Substitutions in a minibinder directed at BlaR1

The binder covered a largely hydrophobic surface on a segment of the bacterial regulatory protein BlaR1, formed by short strands, flanking helices and connecting loops, with basic residues along its edge. The 81-residue minibinder lay against it mainly through its first helix. All structures and outcomes described here were computed, and none was checked by experiment.

Target sequence: MKSLLYLKYLKKQSLYLNENEKNKIDTILFNHQYKKNIVIRKAETIQSPITFWYGKYIILIPSSYFKSVIDKRLKYIILH

Starting binder sequence: SPPPPLEGMSPEELEPAILGMEIGYALIREDRRAAAEEEEEESEEERELMRDFDRAYRNWRRTNYSPEAYREFLAAMRRLA

Predicted structure:
């Protein structure tokens, strides 16, 4: 059972999608129709998609899923 | 953080949860397709991981999103991400 405090924390840690990320999601959902109000955001602290209710259905996608292999390699080089 | 369980979800909760995982699958597939289009070389290990990921996804769908197949799909997803 998830506590309301934990869900509030997850929502607070979530980040809005930038335009490129939103475009990727829109492309994926092009022919998808769903009946619920759903908000899609990203988060740095998760390793797999998480979905929960907090006023609406919130889908959190790991931020790393939006980064290309090239972007990840560049980040590694810069940090090391 | 631990993966969200699918077991015990109502139909209304399950639909958005499945959508979230479908989005995750699609994003990983698109990244791999784009890498192949730029002629980046894939190791044999990476190819095997991708095959396992695709198989786990198809099995999860074939079993109508069963919790058992979900756990295997999630594990395969995390190995790639």

Each variant carried several binder substitutions and was compared with the reference, the best design up to that point, which was initially the starting design.

The first variant was E12H+M77F+A81V. The Glu12 backbone had hydrogen-bonded to target Tyr57, while Met77 and Ala81 lay against target Tyr65, with Met77 also reaching target Pro49. The result was a large predicted loss. No reliable pose emerged, although two bulkier side chains may have crowded the tyrosine they shared.

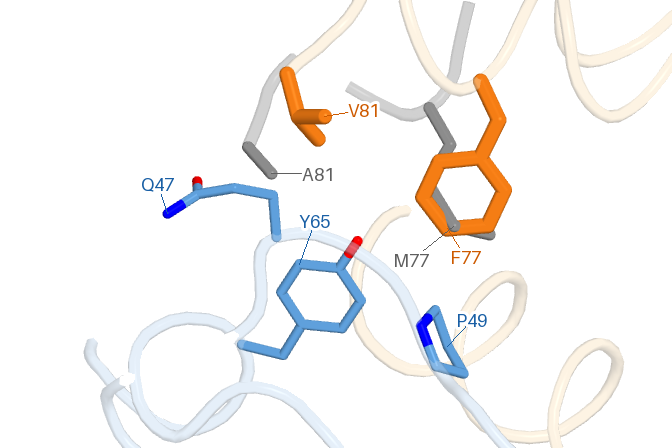
M77F and A81V near target Gln47, Pro49 and Tyr65, with old side chains in gray, new ones in orange and target residues in blue. Dashes in these pictures mark polar contacts in a single prediction; a bond that most other predictions lack is treated as absent in the text.

In P3L+P16V+D31N, Pro3 had grazed target Ser48, Pro16 had rested on target Tyr57, and Asp31 had contacted target Ser68 and the Val69 backbone. The modelled interface improved, and this variant became the reference. Val16 reached target Ile38, Thr51, Tyr57 and Ile59, Asn31 hydrogen-bonded to the target Tyr65 backbone, and Leu3 made no lasting contact. Better filling of the strand surface by valine was a plausible cause, though it was not isolated.

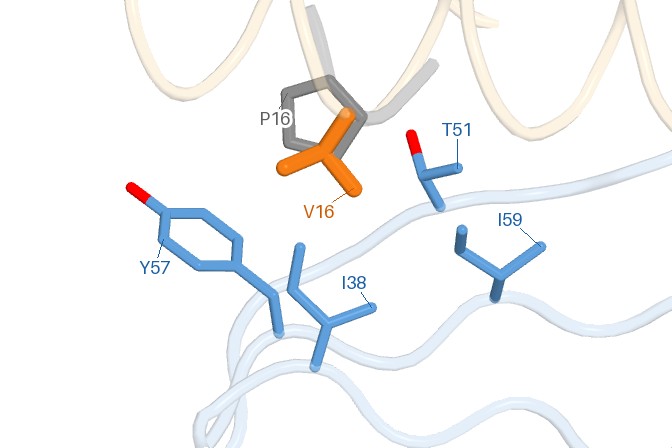
P16V among target Ile38, Thr51, Tyr57 and Ile59.

E12P+M21L+I23L+A26V altered residues that had contacted target Tyr57, Pro49, Ile61 and Ile28, respectively. It underperformed in silico. Leu21 and Val26 kept the same partners, and Leu23 added target Ile25 and Ile28, but Pro12 almost lost the tyrosine. The extra hydrophobic contacts apparently did not offset that loss or the altered side-chain shapes.

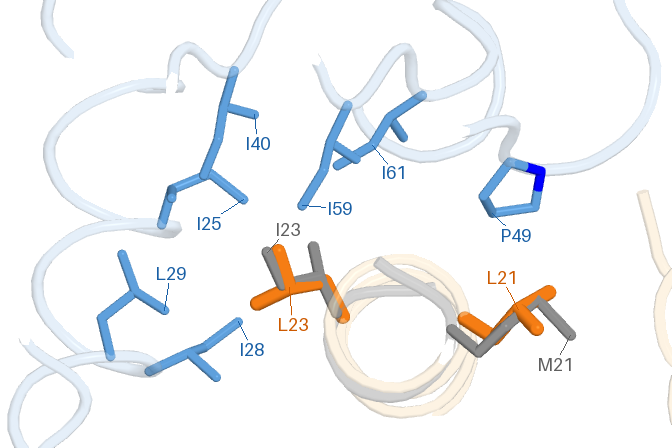
I23L and M21L with target Ile25, Ile28, Pro49 and Ile61.

E15Y+L19T+M21N+G24M replaced Glu15, salt-bridged to target Lys35; Leu19, against target Leu29 and Ile59; Met21, on target Pro49; and Gly24, close to target Pro49 and Tyr65. Predicted affinity decreased sharply. The binder could not be placed with confidence, possibly because two hydrophobic contacts had turned polar and methionine needed more room than glycine.

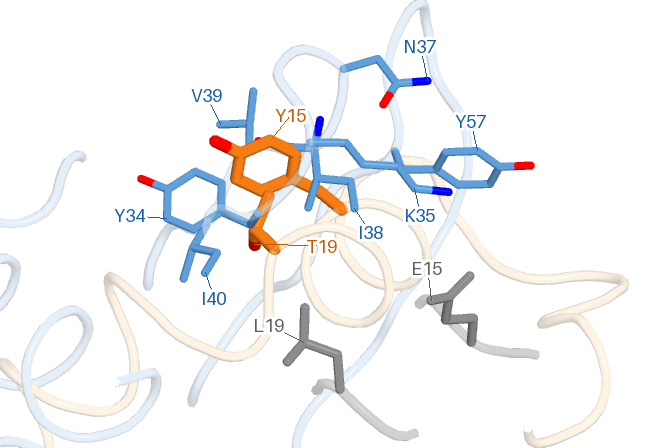
L19T and E15Y, overlaid on the reference pose, near target Tyr34, Lys35, Ile38 and Tyr57.

Next came G20A+A35E+E42L. Gly20 had sat just within reach of target Pro49, Ile59 and Ile61, Ala35 had touched target Val69, and Glu42 had no persistent partner. The modelled interface deteriorated. Ala20 settled on target Ile59, Glu35 stayed against the valine, and Leu42 remained unengaged, so the contacts offered no clear explanation.

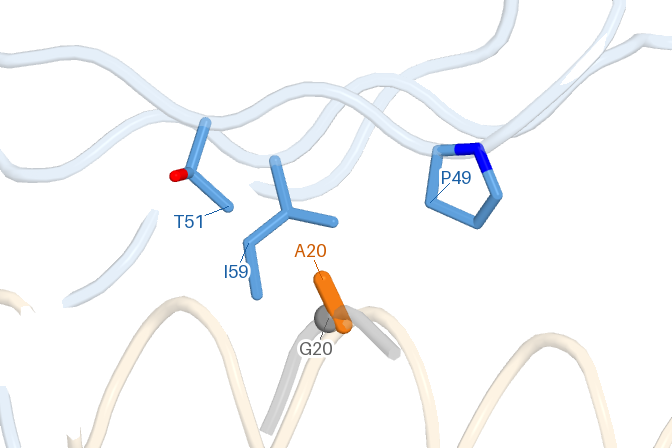
G20A beside target Pro49, Thr51 and Ile59.

P4G+A26S+L27A changed the unengaged Pro4, Ala26 on target Ile28, and Leu27, which had spanned target Lys24, Ile28, Tyr65 and Phe66. The combination was expected to reduce affinity. Ser26 added a hydrogen bond to the target Lys24 backbone, but Ala27 retained only the phenylalanine, and binder Asn31 lost its hydrogen bond. Alanine was probably too short to bridge the two target helices.

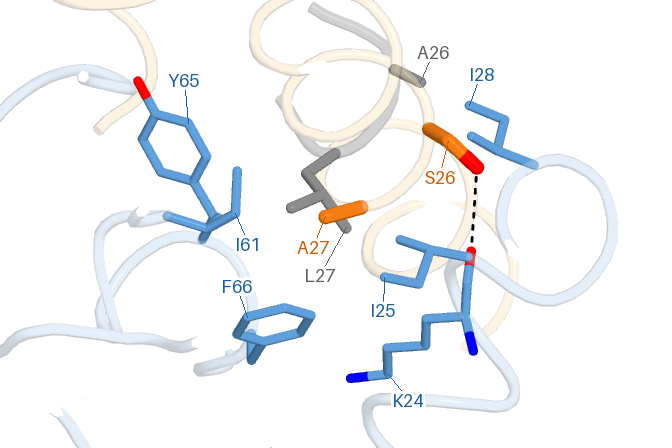
L27A and A26S with target Lys24, Ile28, Tyr65 and Phe66.

E12M+M21F+A81F placed larger hydrophobic groups at positions facing target Tyr57, Pro49 and Tyr65, respectively. A predicted loss followed. Met12, Phe21 and Phe81 added target Lys36, Ser48 and Ser64, respectively, but binder Met77 lost target Pro49. The aromatic rings may have displaced existing packing.

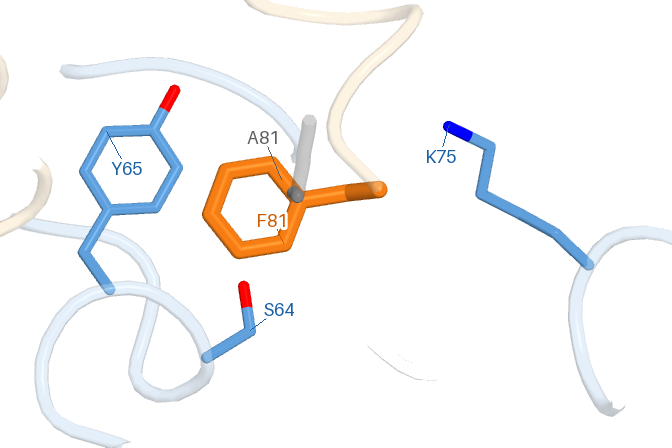
A81F near target Ser64, Tyr65 and Lys75, with the previous binder overlaid on the new pose.

In A17H+I23E+A26I+A81D, Ala17 had brushed target Thr51, and the other three residues had lain against target Ile61, Ile28 and Tyr65, respectively. This variant underperformed by a wide margin in silico and had no dependable pose. Glutamate at position 23 would have brought a charge against a hydrophobic strand, a likely penalty, although Asp81 could also have contributed.

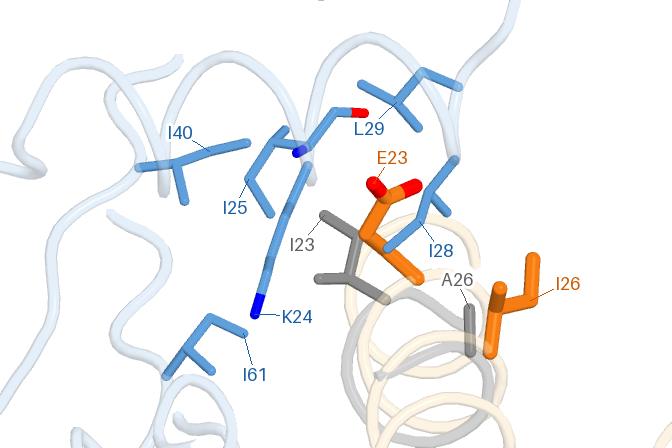
I23E and A26I, overlaid on the reference pose, near target Ile25, Ile28, Leu29 and Ile61.

V16A+I23E+L27I+E40Y altered Val16 on the target strands, Ile23 on target Ile61, Leu27 between the target helices, and Glu40, salt-bridged to target Arg73. The predicted loss was large. No binding mode was resolved, plausibly because the charge at position 23 came with a smaller residue at 16 and a differently branched one at 27.

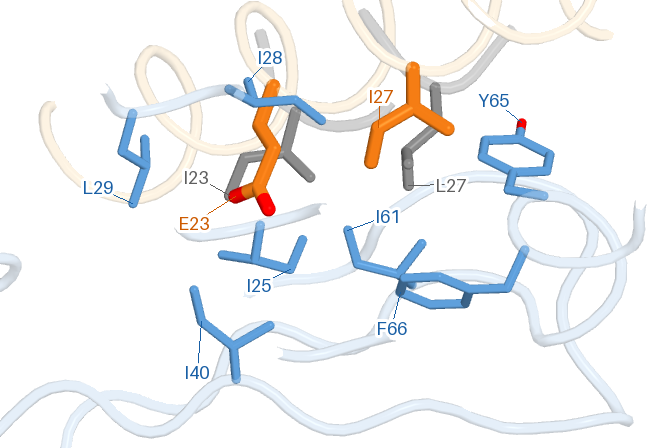
L27I and I23E, overlaid on the reference pose, near target Ile28, Ile61, Tyr65 and Phe66.

P4V+E15R+I23K+R78S involved the unengaged Pro4, Glu15 paired with target Lys35, Ile23 on target Ile61, and Arg78, which had contacted target Gln47 and hydrogen-bonded to target Ser48. Predicted affinity decreased steeply, and the pose was again uncertain. A positive charge seemed no better suited to position 23 than a negative one, and Arg15 may have repelled the target lysine.

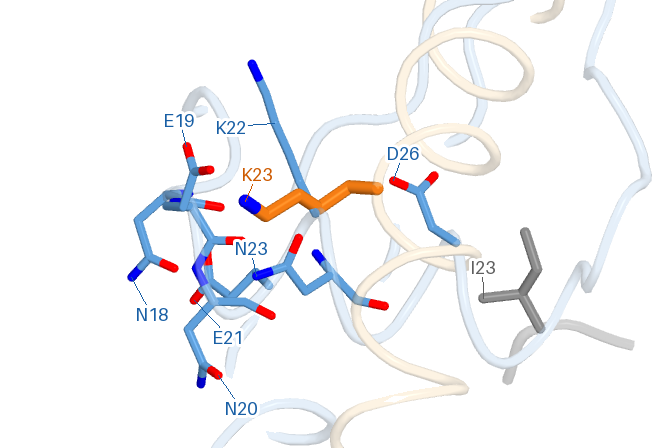
I23K, overlaid on the reference pose, with target Asn18 through Asn23 and Asp26.

G20A+A35E+E38A+E40V revisited Gly20, near target Ile59, and Ala35, on target Val69, together with Glu38, which had skimmed target Ile70, and Glu40, paired with target Arg73. It outperformed the reference in silico and replaced it. Ala20 contacted target Ile59, Glu35 formed a salt bridge with target Lys72, and binder Leu19 gained target Ile38. Ala38 and Val40 touched the target only lightly. Since G20A and A35E had earlier accompanied a loss, their value seemed to depend on context; removing two nearby acids may have favored the new salt bridge.

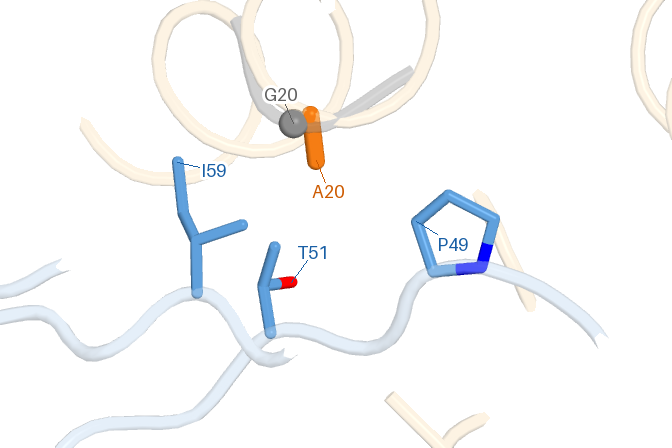
G20A next to target Pro49, Thr51 and Ile59.

Before L19M+I28K+N31E+A34L, Leu19 had contacted target Leu29, Tyr34, Ile38 and Ile59. Binder Ile28 had lain on target Tyr65, Asn31 had bonded to that tyrosine's backbone, and Ala34 had grazed target Val69. The modelled interface deteriorated severely. Met19 lost the leucine contact, Lys28 stayed on the tyrosine, Glu31 exchanged the backbone bond for a salt bridge with target Lys72, and Leu34 met the valine. The new ion pair apparently could not compensate for poorer central packing.

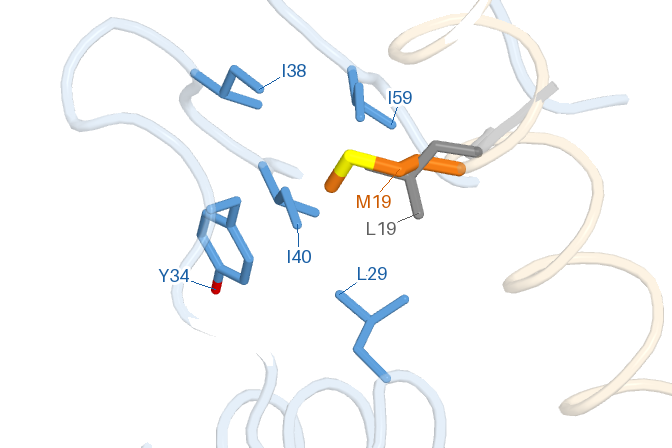
L19M among target Leu29, Tyr34, Ile38 and Ile59.

W60F+R61L+M77Q changed two second-helix residues without lasting target contacts, along with Met77, which had covered target Pro49 and Tyr65. It was expected to reduce affinity greatly. Gln77 kept both partners and hydrogen-bonded to the tyrosine, and positions 60 and 61 remained unengaged, but binder Met21 lost target Pro49 and Leu27 lost target Lys24. Either burial of a polar amide or disturbance of the binder's own fold could have been responsible.

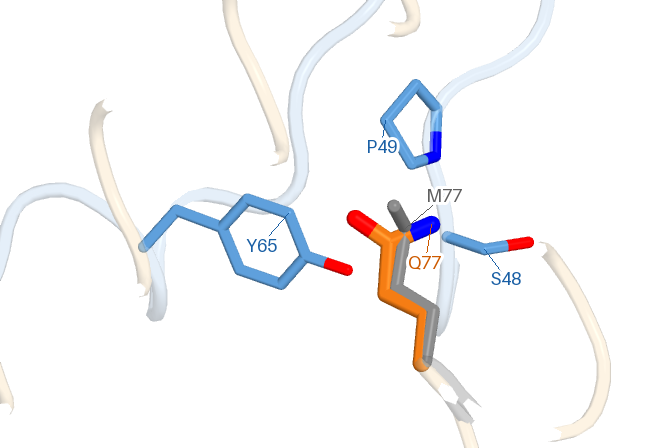
M77Q with target Ser48, Pro49 and Tyr65.

In E13D+V16I+A34L+A81V, Glu13 had touched target Tyr57, Val16 had covered target Thr51, Tyr57 and Ile59, and Ala34 and Ala81 had only marginal contacts. Predicted affinity was essentially unchanged, and the reference was retained. Asp13 hydrogen-bonded to target Tyr57, Ile16 added target Tyr34, and Val81 reached target Tyr65, while the Glu35 salt bridge and Leu19's contact with target Ile38 disappeared. These changes may have cancelled out.

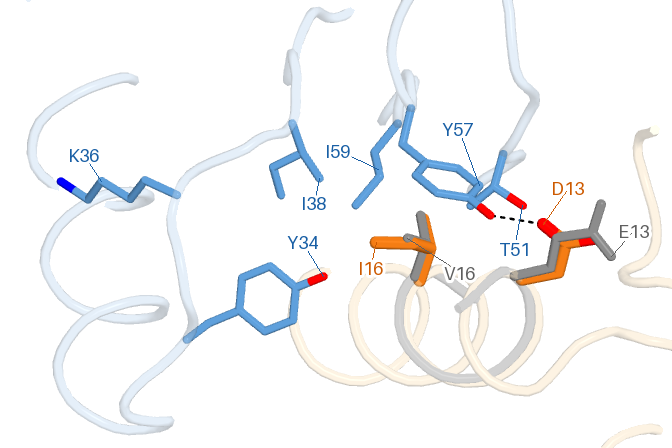
V16I and E13D near target Tyr34, Thr51, Tyr57 and Ile59.

E12R+I18M+I23T+I28T replaced Glu12 on target Tyr57, Ile18 at the edge of target Tyr34, and the isoleucines facing target Ile61 and Tyr65. The outcome was a large predicted loss, with no trustworthy pose. Threonine preserves the branching of isoleucine but is smaller and polar, so both hydrophobic contacts were probably weakened.

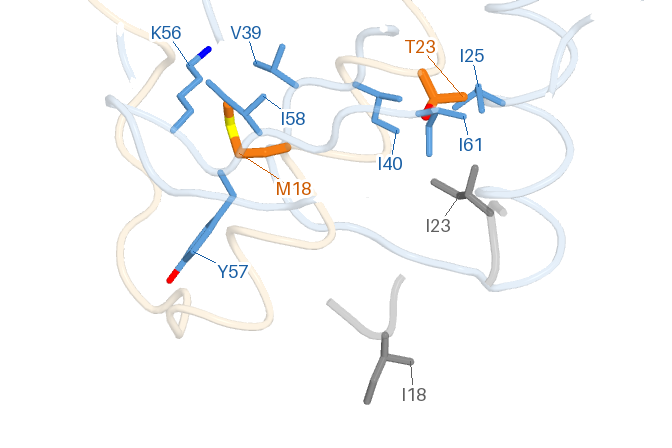
I23T and I18M, overlaid on the reference pose, near target Ile25, Ile40, Tyr57 and Ile61.

S10W+E12A+I18L affected Ser10 and Glu12, in faint and direct contact with target Tyr57, respectively, and Ile18, just touching target Tyr34. The variant underperformed in silico. Ala12 kept the tyrosine, but Trp10 and Leu18 found no steady partner. Binder Leu19 and Met21 each lost a contact and the Glu35 salt bridge broke, suggesting a shift of the helix.

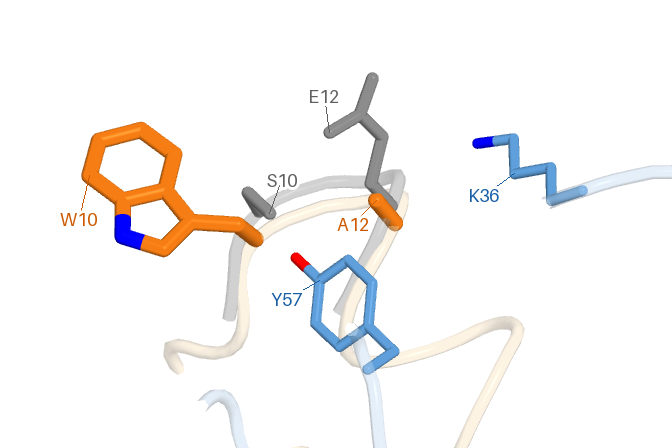
E12A and S10W near target Lys36 and Tyr57.

P2E+E13H+A26E changed the unengaged Pro2, Glu13 on target Tyr57, and Ala26 on target Ile28. The modelled interface neither improved nor deteriorated appreciably, so the reference stood. Glu2 made a backbone hydrogen bond with target Lys2, His13 bonded to target Thr51, and Glu26 added target His32, while binder Leu19 lost target Ile38. These positions were probably exposed enough to accept polar groups without much benefit.

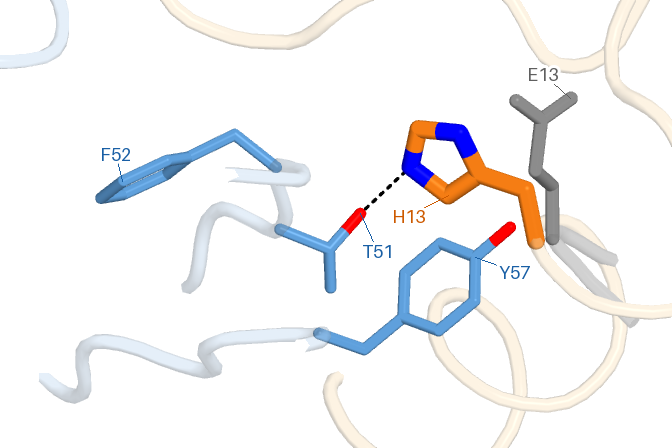
E13H with target Thr51, Phe52 and Tyr57.

S1Q+I28G+E35M+A38D involved the free Ser1, binder Ile28 on target Tyr65, Glu35 paired with target Lys72, and Ala38 near target Val69 and Arg73. Predicted affinity decreased drastically, and no credible pose remained. Glycine would have removed the packing on the tyrosine and may have loosened the helix, while methionine could not sustain the salt bridge.

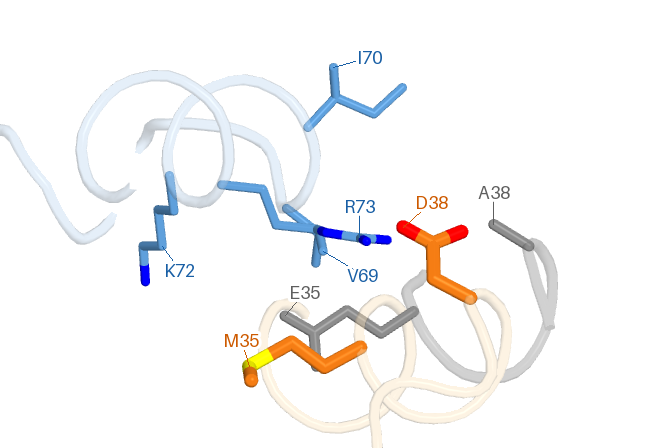
E35M and A38D near target Val69, Ile70, Lys72 and Arg73.

The best design overall combined P3L+P16V+D31N with G20A+A35E+E38A+E40V. It outperformed the starting design in silico and had a confidently modelled interface.

Final binder sequence: SPLPPLEGMSPEELEVAILAMEIGYALIRENRRAEAEAEVEESEEERELMRDFDRAYRNWRRTNYSPEAYREFLAAMRRLA

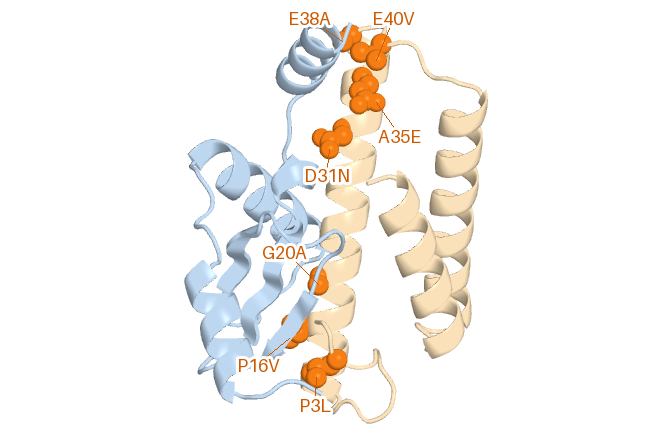
The final complex, with the target in pale blue, the binder in pale orange and side chains differing from the start as orange spheres.

The predictions favored a continuous hydrophobic face on the binder's first helix, although no substitution was examined alone. That face comprised valine or isoleucine at 16 over target Thr51, Tyr57 and Ile59; leucine at 19 among target Leu29, Tyr34, Ile38 and Ile59; a small residue at 20; isoleucine at 23 on target Ile61; and leucine at 27 between target Lys24, Ile28, Tyr65 and Phe66. Binder Met21, Ile28 and Met77 completed the cover over target Pro49 and Tyr65. Polar groups were best placed at the margins, with Asn31 bonding to the target Tyr65 backbone and Glu15 and Glu35 pairing with target Lys36 and Lys72 in the final model. The predictions disfavored variants with charged or polar residues at binder positions 19, 23, 28 or 77, truncation at 27 or 28, or aromatic bulk at 21, 77 or 81. Additional contacts brought no predicted gain when they came at the expense of this central packing.